The target is 2,5-diamino-6-ribosylamino-4(3H)-pyrimidinone 5'-phosphate reductase from the Stenosarchaea group.

Target sequence: MRPYVIINAAMSADGKLATRERKQTKISGPDDFLRVDRLRADSDAIMVGIGTILSDDPSLRLKSDEYAAVRKAGGKDPHPMRVVIDSAARMPADGDMFKKGLGRVVVFVSDKAPKEKCDALREKATVISAGKESVDLAVVLDELAKLGVDKLMVEGGATLLWSFFSSGLFDEIRIYIGALIIGGKDAPTFADGAGFTDPEEFTRLSLKNIEKIDDGVLLTWIKKA

Starting nanobody, numbered sequentially along the chain: EVQLVESGGGLVQPGGSLTLSCAASGSILSIEIMAWYRQAPGKKRELVAGININGGTYYMDSVKGRFTISRDNAKNSVYLQMNSLRAEDTAVYYCTAYALAGGRGIYDIYWGQGTLVTVSS

The two are predicted to dock like this:
Amino acid sequence: MRPYVIINAAMSADGKLATRERKQTKISGPDDFLRVDRLRADSDAIMVGIGTILSDDPSLRLKSDEYAAVRKAGGKDPHPMRVVIDSAARMPADGDMFKKGLGRVVVFVSDKAPKEKCDALREKATVISAGKESVDLAVVLDELAKLGVDKLMVEGGATLLWSFFSSGLFDEIRIYIGALIIGGKDAPTFADGAGFTDPEEFTRLSLKNIEKIDDGVLLTWIKKA
Amino acid sequence: EVQLVESGGGLVQPGGSLTLSCAASGSILSIEIMAWYRQAPGKKRELVAGININGGTYYMDSVKGRFTISRDNAKNSVYLQMNSLRAEDTAVYYCTAYALAGGRGIYDIYWGQGTLVTVSS
Repeated sequence: MRPYVIINAAMSADGKLATRERKQTKISGPDDFLRVDRLRADSDAIMVGIGTILSDDPSLRLKSDEYAAVRKAGGKDPHPMRVVIDSAARMPADGDMFKKGLGRVVVFVSDKAPKEKCDALREKATVISAGKESVDLAVVLDELAKLGVDKLMVEGGATLLWSFFSSGLFDEIRIYIGALIIGGKDAPTFADGAGFTDPEEFTRLSLKNIEKIDDGVLLTWIKKA
Repeated sequence: EVQLVESGGGLVQPGGSLTLSCAASGSILSIEIMAWYRQAPGKKRELVAGININGGTYYMDSVKGRFTISRDNAKNSVYLQMNSLRAEDTAVYYCTAYALAGGRGIYDIYWGQGTLVTVSS
């Protein structure tokens, strides 16, 4: 049985994740950052795509020592597993993900990833091949379940999110809408990719919750069966 | 609106036993984890033992085999049976709960006020 998948992202009031130059943009306020850290604490694994790694060099760390202790008290590793989707093994071996004490790193690659790059990553991470030409999310989710992941938090970026939406391999969306307009037709959106053109293929959602946080709003959607 | 009330602290001789109790009350939808922390004078607060809703447990190394944590989900209560007590176990013991309160969308950490355990040699 695959993990329960929660997609979490922040966007502007006009639906943009970043500027058209793909620079990191502060959308969340302080209470939303605390909410995100709590969601990380409640997750067995936190996932991003390689694009986010290359643009932001994130650690994906759980920032609260108190929540790390809560996880330990529940019999879990103090820090969630951190997962990168990287079909071509482009992840740098010297990024913030590999700083000590931040939790296990798992990288999913395709069969086409260069062996020497995979071997270099294996010095610091678990590297799993999951797909022929590109990473297959269904295989990824099966492998994560084997590793003991019951709840998966997906933080982006836009290409990875589209892969989840188009495959339907998610359960819940938490999207923070910040009080700003970014604009730009080429700025990344919540669901960048080929897009659906047939209404029968549209991913359908049920609204579970609306909550004001800071100057914005958090929407919680559940995927319809 | 989750409140935690500890009891069972006191003075005990080395080698003795105590049972700490903690009950959670208020508007509670779920308690995923209950735990005990302790803080000795001049030291940082440390996690002693924890128990999740399914009965899985954690113990710090120095208390393994001497302390037993248990919970009663129906009473929203957690217990710490402390045996073979040592002077080093002297501390204020704090109950915690990782709980979903009524009207909330996420789990939060709640703390009790603490109960003093003194192991006198």

Every structure and outcome described here reflects how a prediction model sees the interface, and none comes from a laboratory measurement.

The first mutant combines Y58G in CDR2 with Y107K in CDR3. In the starting nanobody, which serves as the initial baseline, Y58 lies against target K72 and A73, while Y107 only grazes target R38 and Y67. Computed binding goes down sharply. The mutant cannot be placed on the target with confidence. Removing the ring at position 58 is a plausible cause, since glycine has no side chain to cover that surface, but the new lysine may also contribute.

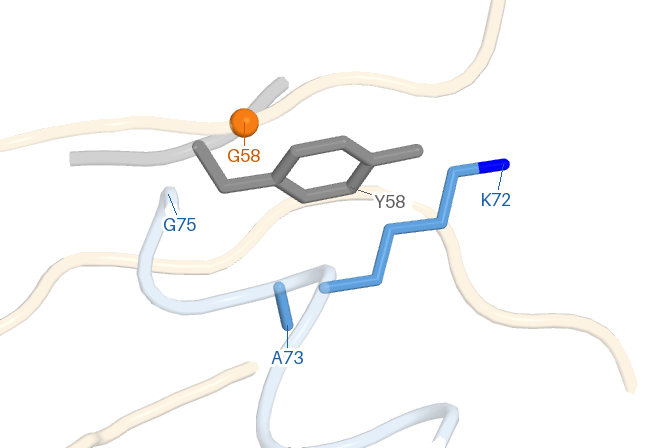
Binder substitution Y58G beside target K72, A73 and G75, with the old side chain in gray, the new residue in orange and target residues in blue. Dashes in these pictures mark polar contacts in a single prediction; the text follows the consensus of the predictions, so the two can differ.

The next substitution, I33V, shortens a CDR1 side chain that rests on target V70, A73 and G74. It is computed to be favorable, and this mutant becomes the baseline. Valine keeps the contacts with A73 and G74 but no longer packs against V70. A smaller branched side chain may sit more easily against this helix, although the contacts alone do not explain the gain.

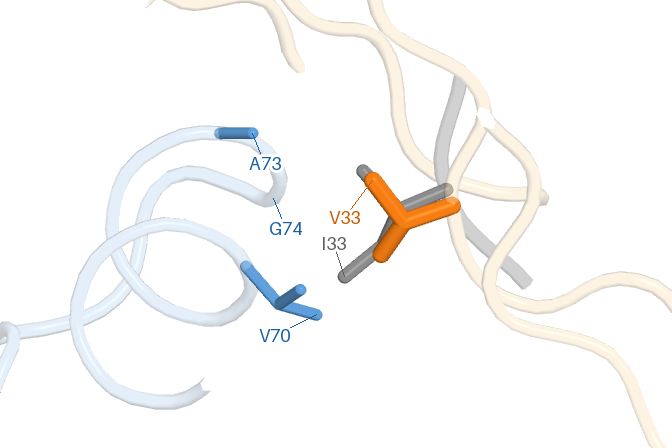
Binder substitution I33V with target V70, A73 and G74.

N52E and D108I are then introduced together. Binder N52 touches target G74 and hydrogen-bonds to its backbone, and binder D108 forms a salt bridge with target R38. The pair is expected to reduce affinity greatly and is not kept. No reliable binding mode emerges. Glutamate cannot donate a side-chain hydrogen bond as asparagine can, and isoleucine cannot pair with a charge, so either loss could be responsible.

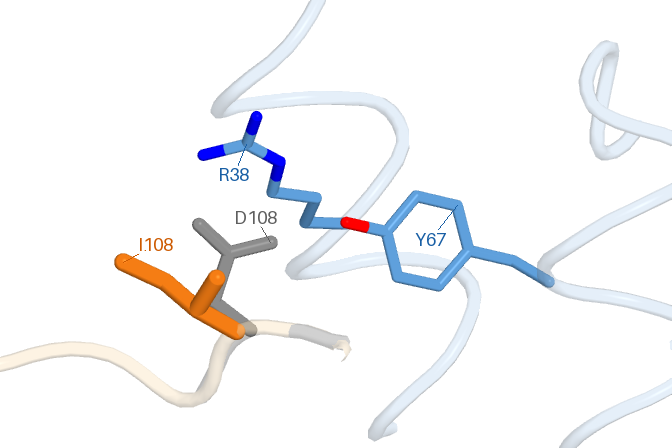
Binder substitution D108I, laid onto the earlier pose, near target R38 and Y67.

I109W replaces a CDR3 isoleucine nestled among target E66, Y67 and V70. With tryptophan there, computed binding goes down steeply. The position of the nanobody becomes uncertain, which suggests that the broad, rigid indole fits poorly where a compact aliphatic group meets the helix.

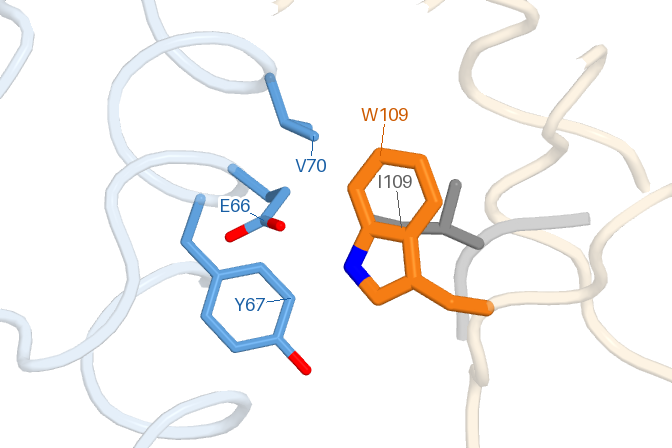
Binder substitution I109W with target E66, Y67 and V70.

Another mutant pairs Y58V with D108W, changing both the ring that covers target K72 and A73 and the carboxylate that pairs with target R38. This combination is computed to be strongly unfavorable. It yields no dependable complex. Valine has less reach than tyrosine, and tryptophan puts bulk in place of a complementary charge, but their effects cannot be separated.

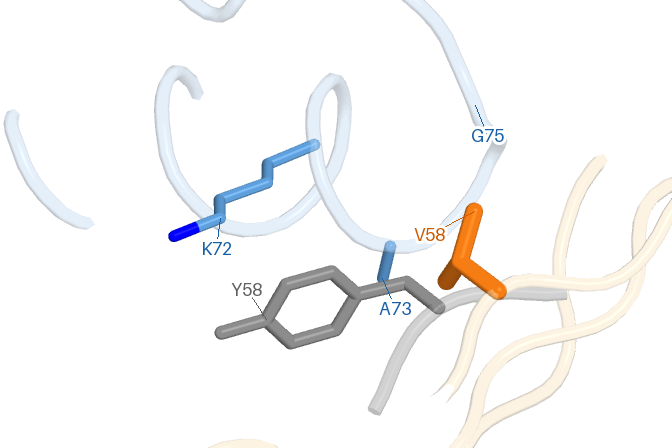
Binder substitution Y58V beside target K72, A73 and G75.

Y58A is next combined with I106Y. In the baseline, Y58 leans on target K72 and A73, whereas I106 in CDR3 makes only glancing contact with target R38 and R174. Computed binding falls far below that of the baseline, and the mutant has no well-defined placement. Every mutant that removes binder Y58 has fared badly, which hints that the ring matters, though each carries a second substitution.

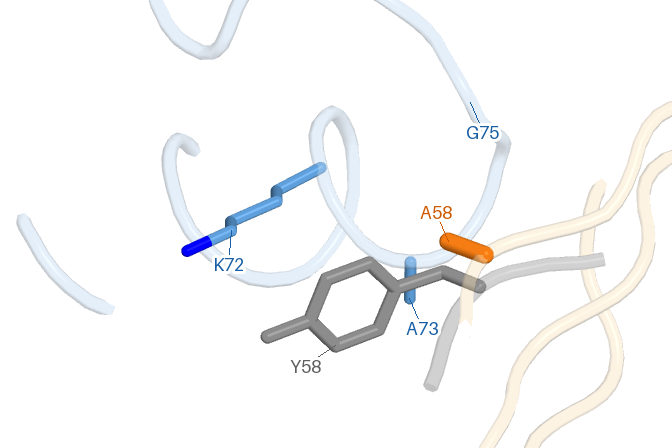
Binder substitution Y58A beside target K72, A73 and G75.

I109Y returns to the isoleucine that sits against target E66, Y67 and V70. The substitution is expected to reduce affinity markedly. As with tryptophan, no trustworthy pose remains. Because both aromatic residues were tested alone, the likeliest reading is that this site prefers the size and shape of isoleucine to a large, flat ring.

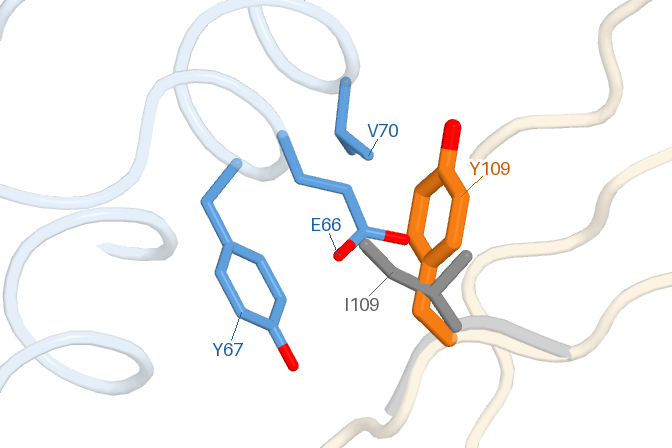
Binder substitution I109Y, laid onto the earlier pose, with target E66, Y67 and V70.

N52L alters only the asparagine that hydrogen-bonds to the backbone of target G74. It is computed to be highly unfavorable, so the baseline still carries I33V alone. The prediction no longer settles on an interface. Leucine is similar in shape to asparagine but has no polar group, which points to the hydrogen bond at the end of the target helix as the important feature.

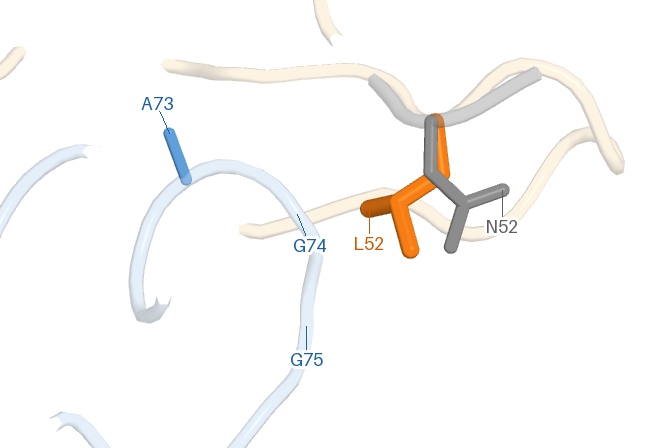
Binder substitution N52L, laid onto the earlier pose, near target A73, G74 and G75.

I106D and Y107R place opposite charges side by side in CDR3. Both original residues brush target R38, and I106 also lightly touches target R174. Computed binding goes up substantially, and both substitutions enter the baseline. D106 forms salt bridges with target K151 and R174 and rests against L39, while R107 lies on target D42 and pairs with its charge. Elsewhere, binder V33 now reaches target V70, binder R45 forms a salt bridge with target E66, and binder D108 packs against target R38, although binder Y98 loses its packing with target Y67.

The gain probably comes from matching a loosely engaged loop to a patch of mixed charge. Binder D106 also approaches the like-charged target D42, a repulsion that the neighboring arginine may offset. Neither substitution can be credited alone.

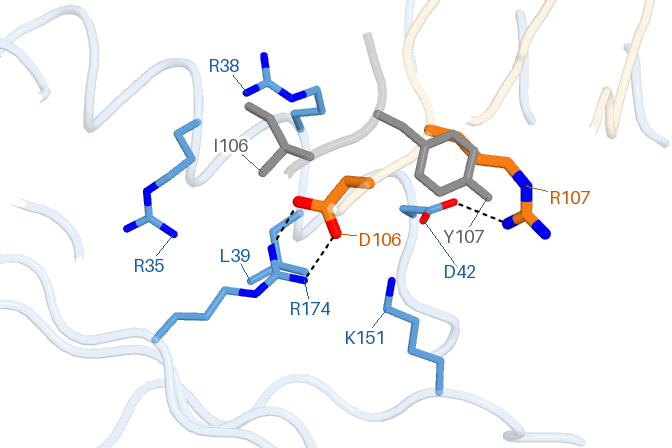
Binder substitutions I106D and Y107R among target R38, L39, D42, K151 and R174.

On this baseline, Y98E is combined with D108Y. Binder Y98 hydrogen-bonds to target D42 and contacts V70. Binder D108 lies against target R38 and Y67, with a salt bridge to the former and a hydrogen bond to the latter. Together the substitutions are expected to reduce affinity severely. No convincing complex is predicted. Glutamate would bring negative charge toward D42, and tyrosine would give up the charge pairing with R38, so both are plausible causes.

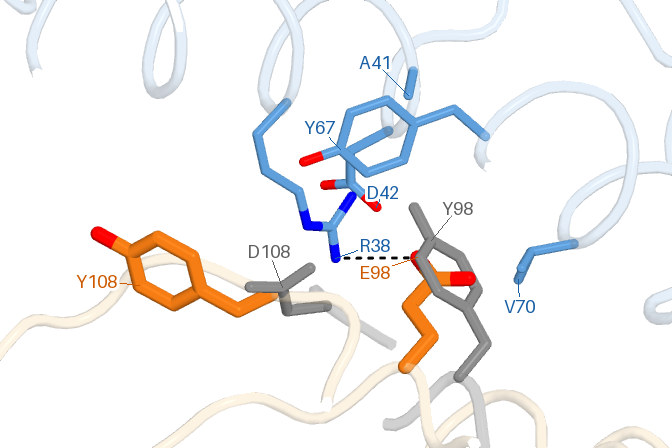
Binder substitutions Y98E and D108Y with target R38, D42, Y67 and V70.

The following mutant carries V33T and Y98L. The valine touches target V70, A73 and G74, and the tyrosine spans target D42 and V70. Computed binding goes down, and the baseline is retained. T33 keeps A73 and G74 but loses V70, while L98 keeps V70 but cannot hydrogen-bond to D42. The salt bridges from binder R45 to target E66 and from binder D106 to target K151 also disappear. In exchange, D106 is no longer close to target D42, the backbone of binder G105 hydrogen-bonds to target R174, and binder W111 hydrogen-bonds to target E66. These gains apparently fall short of the losses, though the share of each substitution is unknown.

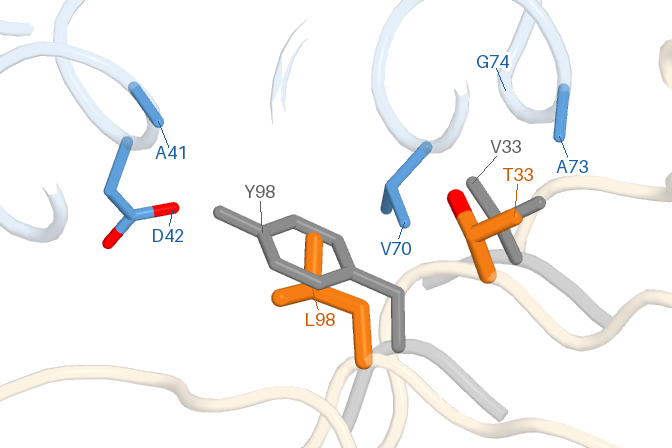
Binder substitutions V33T and Y98L with target D42, V70, A73 and G74.

G56Y adds a side chain at a CDR2 position that has no consistent contact with the target. It is expected to enhance affinity and is carried forward. The new ring lies over target G74 and G75, where the helix gives way to a loop. Glycines leave the backbone accessible, so the tyrosine probably gains a flat surface to rest on without displacing existing contacts.

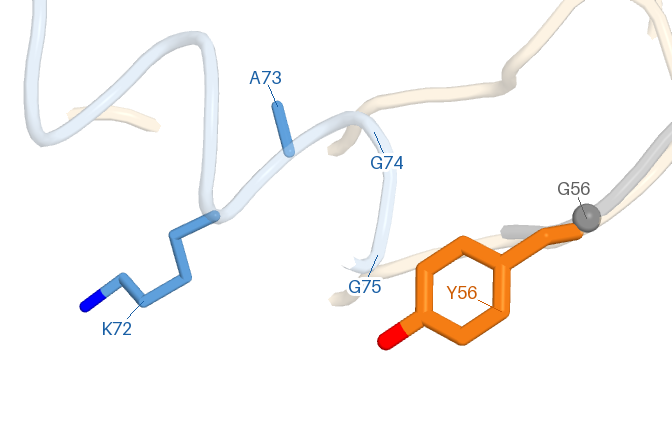
Binder substitution G56Y beside target K72, A73, G74 and G75.

G105Y and R107Y introduce two tyrosines into CDR3. Binder G105 only skims target K151 and R174, whereas R107 holds target D42 through packing, a salt bridge and a backbone hydrogen bond. The result is computed to be very unfavorable. The nanobody adopts a different pose, in which Y105 contacts target Q24 and D56 and hydrogen-bonds to the Q24 backbone, while Y107 meets target F33 and makes a backbone hydrogen bond with K63. Loss of the D42 salt bridge, crowding at position 105, or both may disfavor the original site.

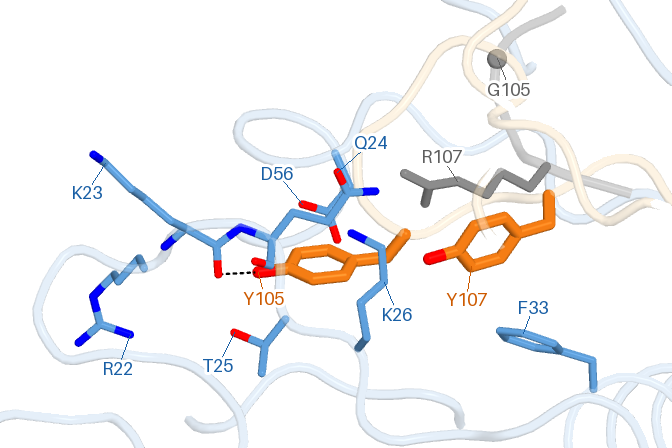
Binder substitutions G105Y and R107Y, with the old binder laid onto the new pose, near target Q24, F33 and D56.

Y98K exchanges the tyrosine that hydrogen-bonds to target D42 and rests on V70 for a flexible, positively charged residue. Computed binding goes down by a wide margin. Although lysine could in principle pair with D42, the mutant has no credible bound arrangement. The position seems to benefit from a rigid ring that supplies both nonpolar surface and a well-placed hydroxyl.

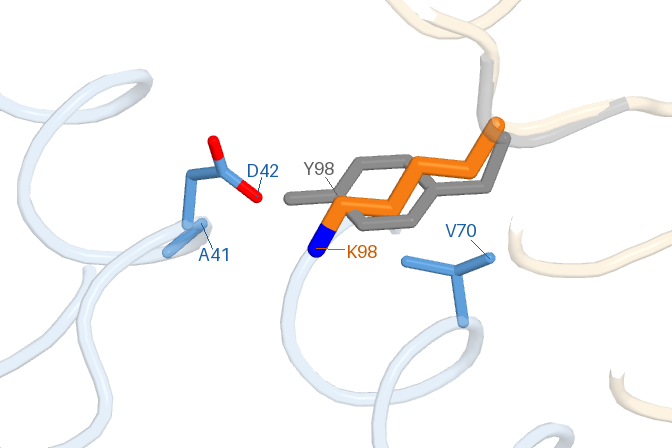
Binder substitution Y98K, laid onto the earlier pose, with target A41, D42 and V70.

The best design overall carries I33V, G56Y, I106D and Y107R. Its interface is predicted with confidence, and its computed binding is far above that of the starting nanobody.

Final sequence: EVQLVESGGGLVQPGGSLTLSCAASGSILSIEVMAWYRQAPGKKRELVAGININGYTYYMDSVKGRFTISRDNAKNSVYLQMNSLRAEDTAVYYCTAYALAGGRGDRDIYWGQGTLVTVSS

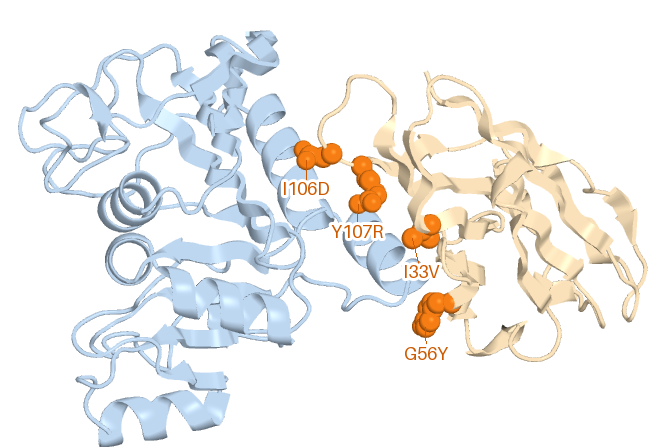
The final complex, with the target in pale blue, the binder in pale orange and the side chains that differ from the start as orange spheres.

The predictions favor a binder that covers the target helix from E66 to G74 with closely fitted side chains. On the binder, this means a small nonpolar valine at 33, an isoleucine at 109, an asparagine at 52 to bond with the G74 backbone, and tyrosines at 56 and probably 58 around the end of the helix. Framework residues Y37, L47 and W111 extend the packing, and R45 pairs with target E66.

At the adjacent charged surface, the predictions favor alternating charges in CDR3, with D106 facing target K151 and R174, R107 facing target D42, and D108 facing target R38. Binder Y98 links the two regions through target D42 and V70. The clearest things to avoid are large aromatic residues at 109, leucine in place of the amide at 52, and lysine at 98. Removing Y58 or the charges at 107 and 108 also appears unfavorable, although that evidence comes only from paired substitutions.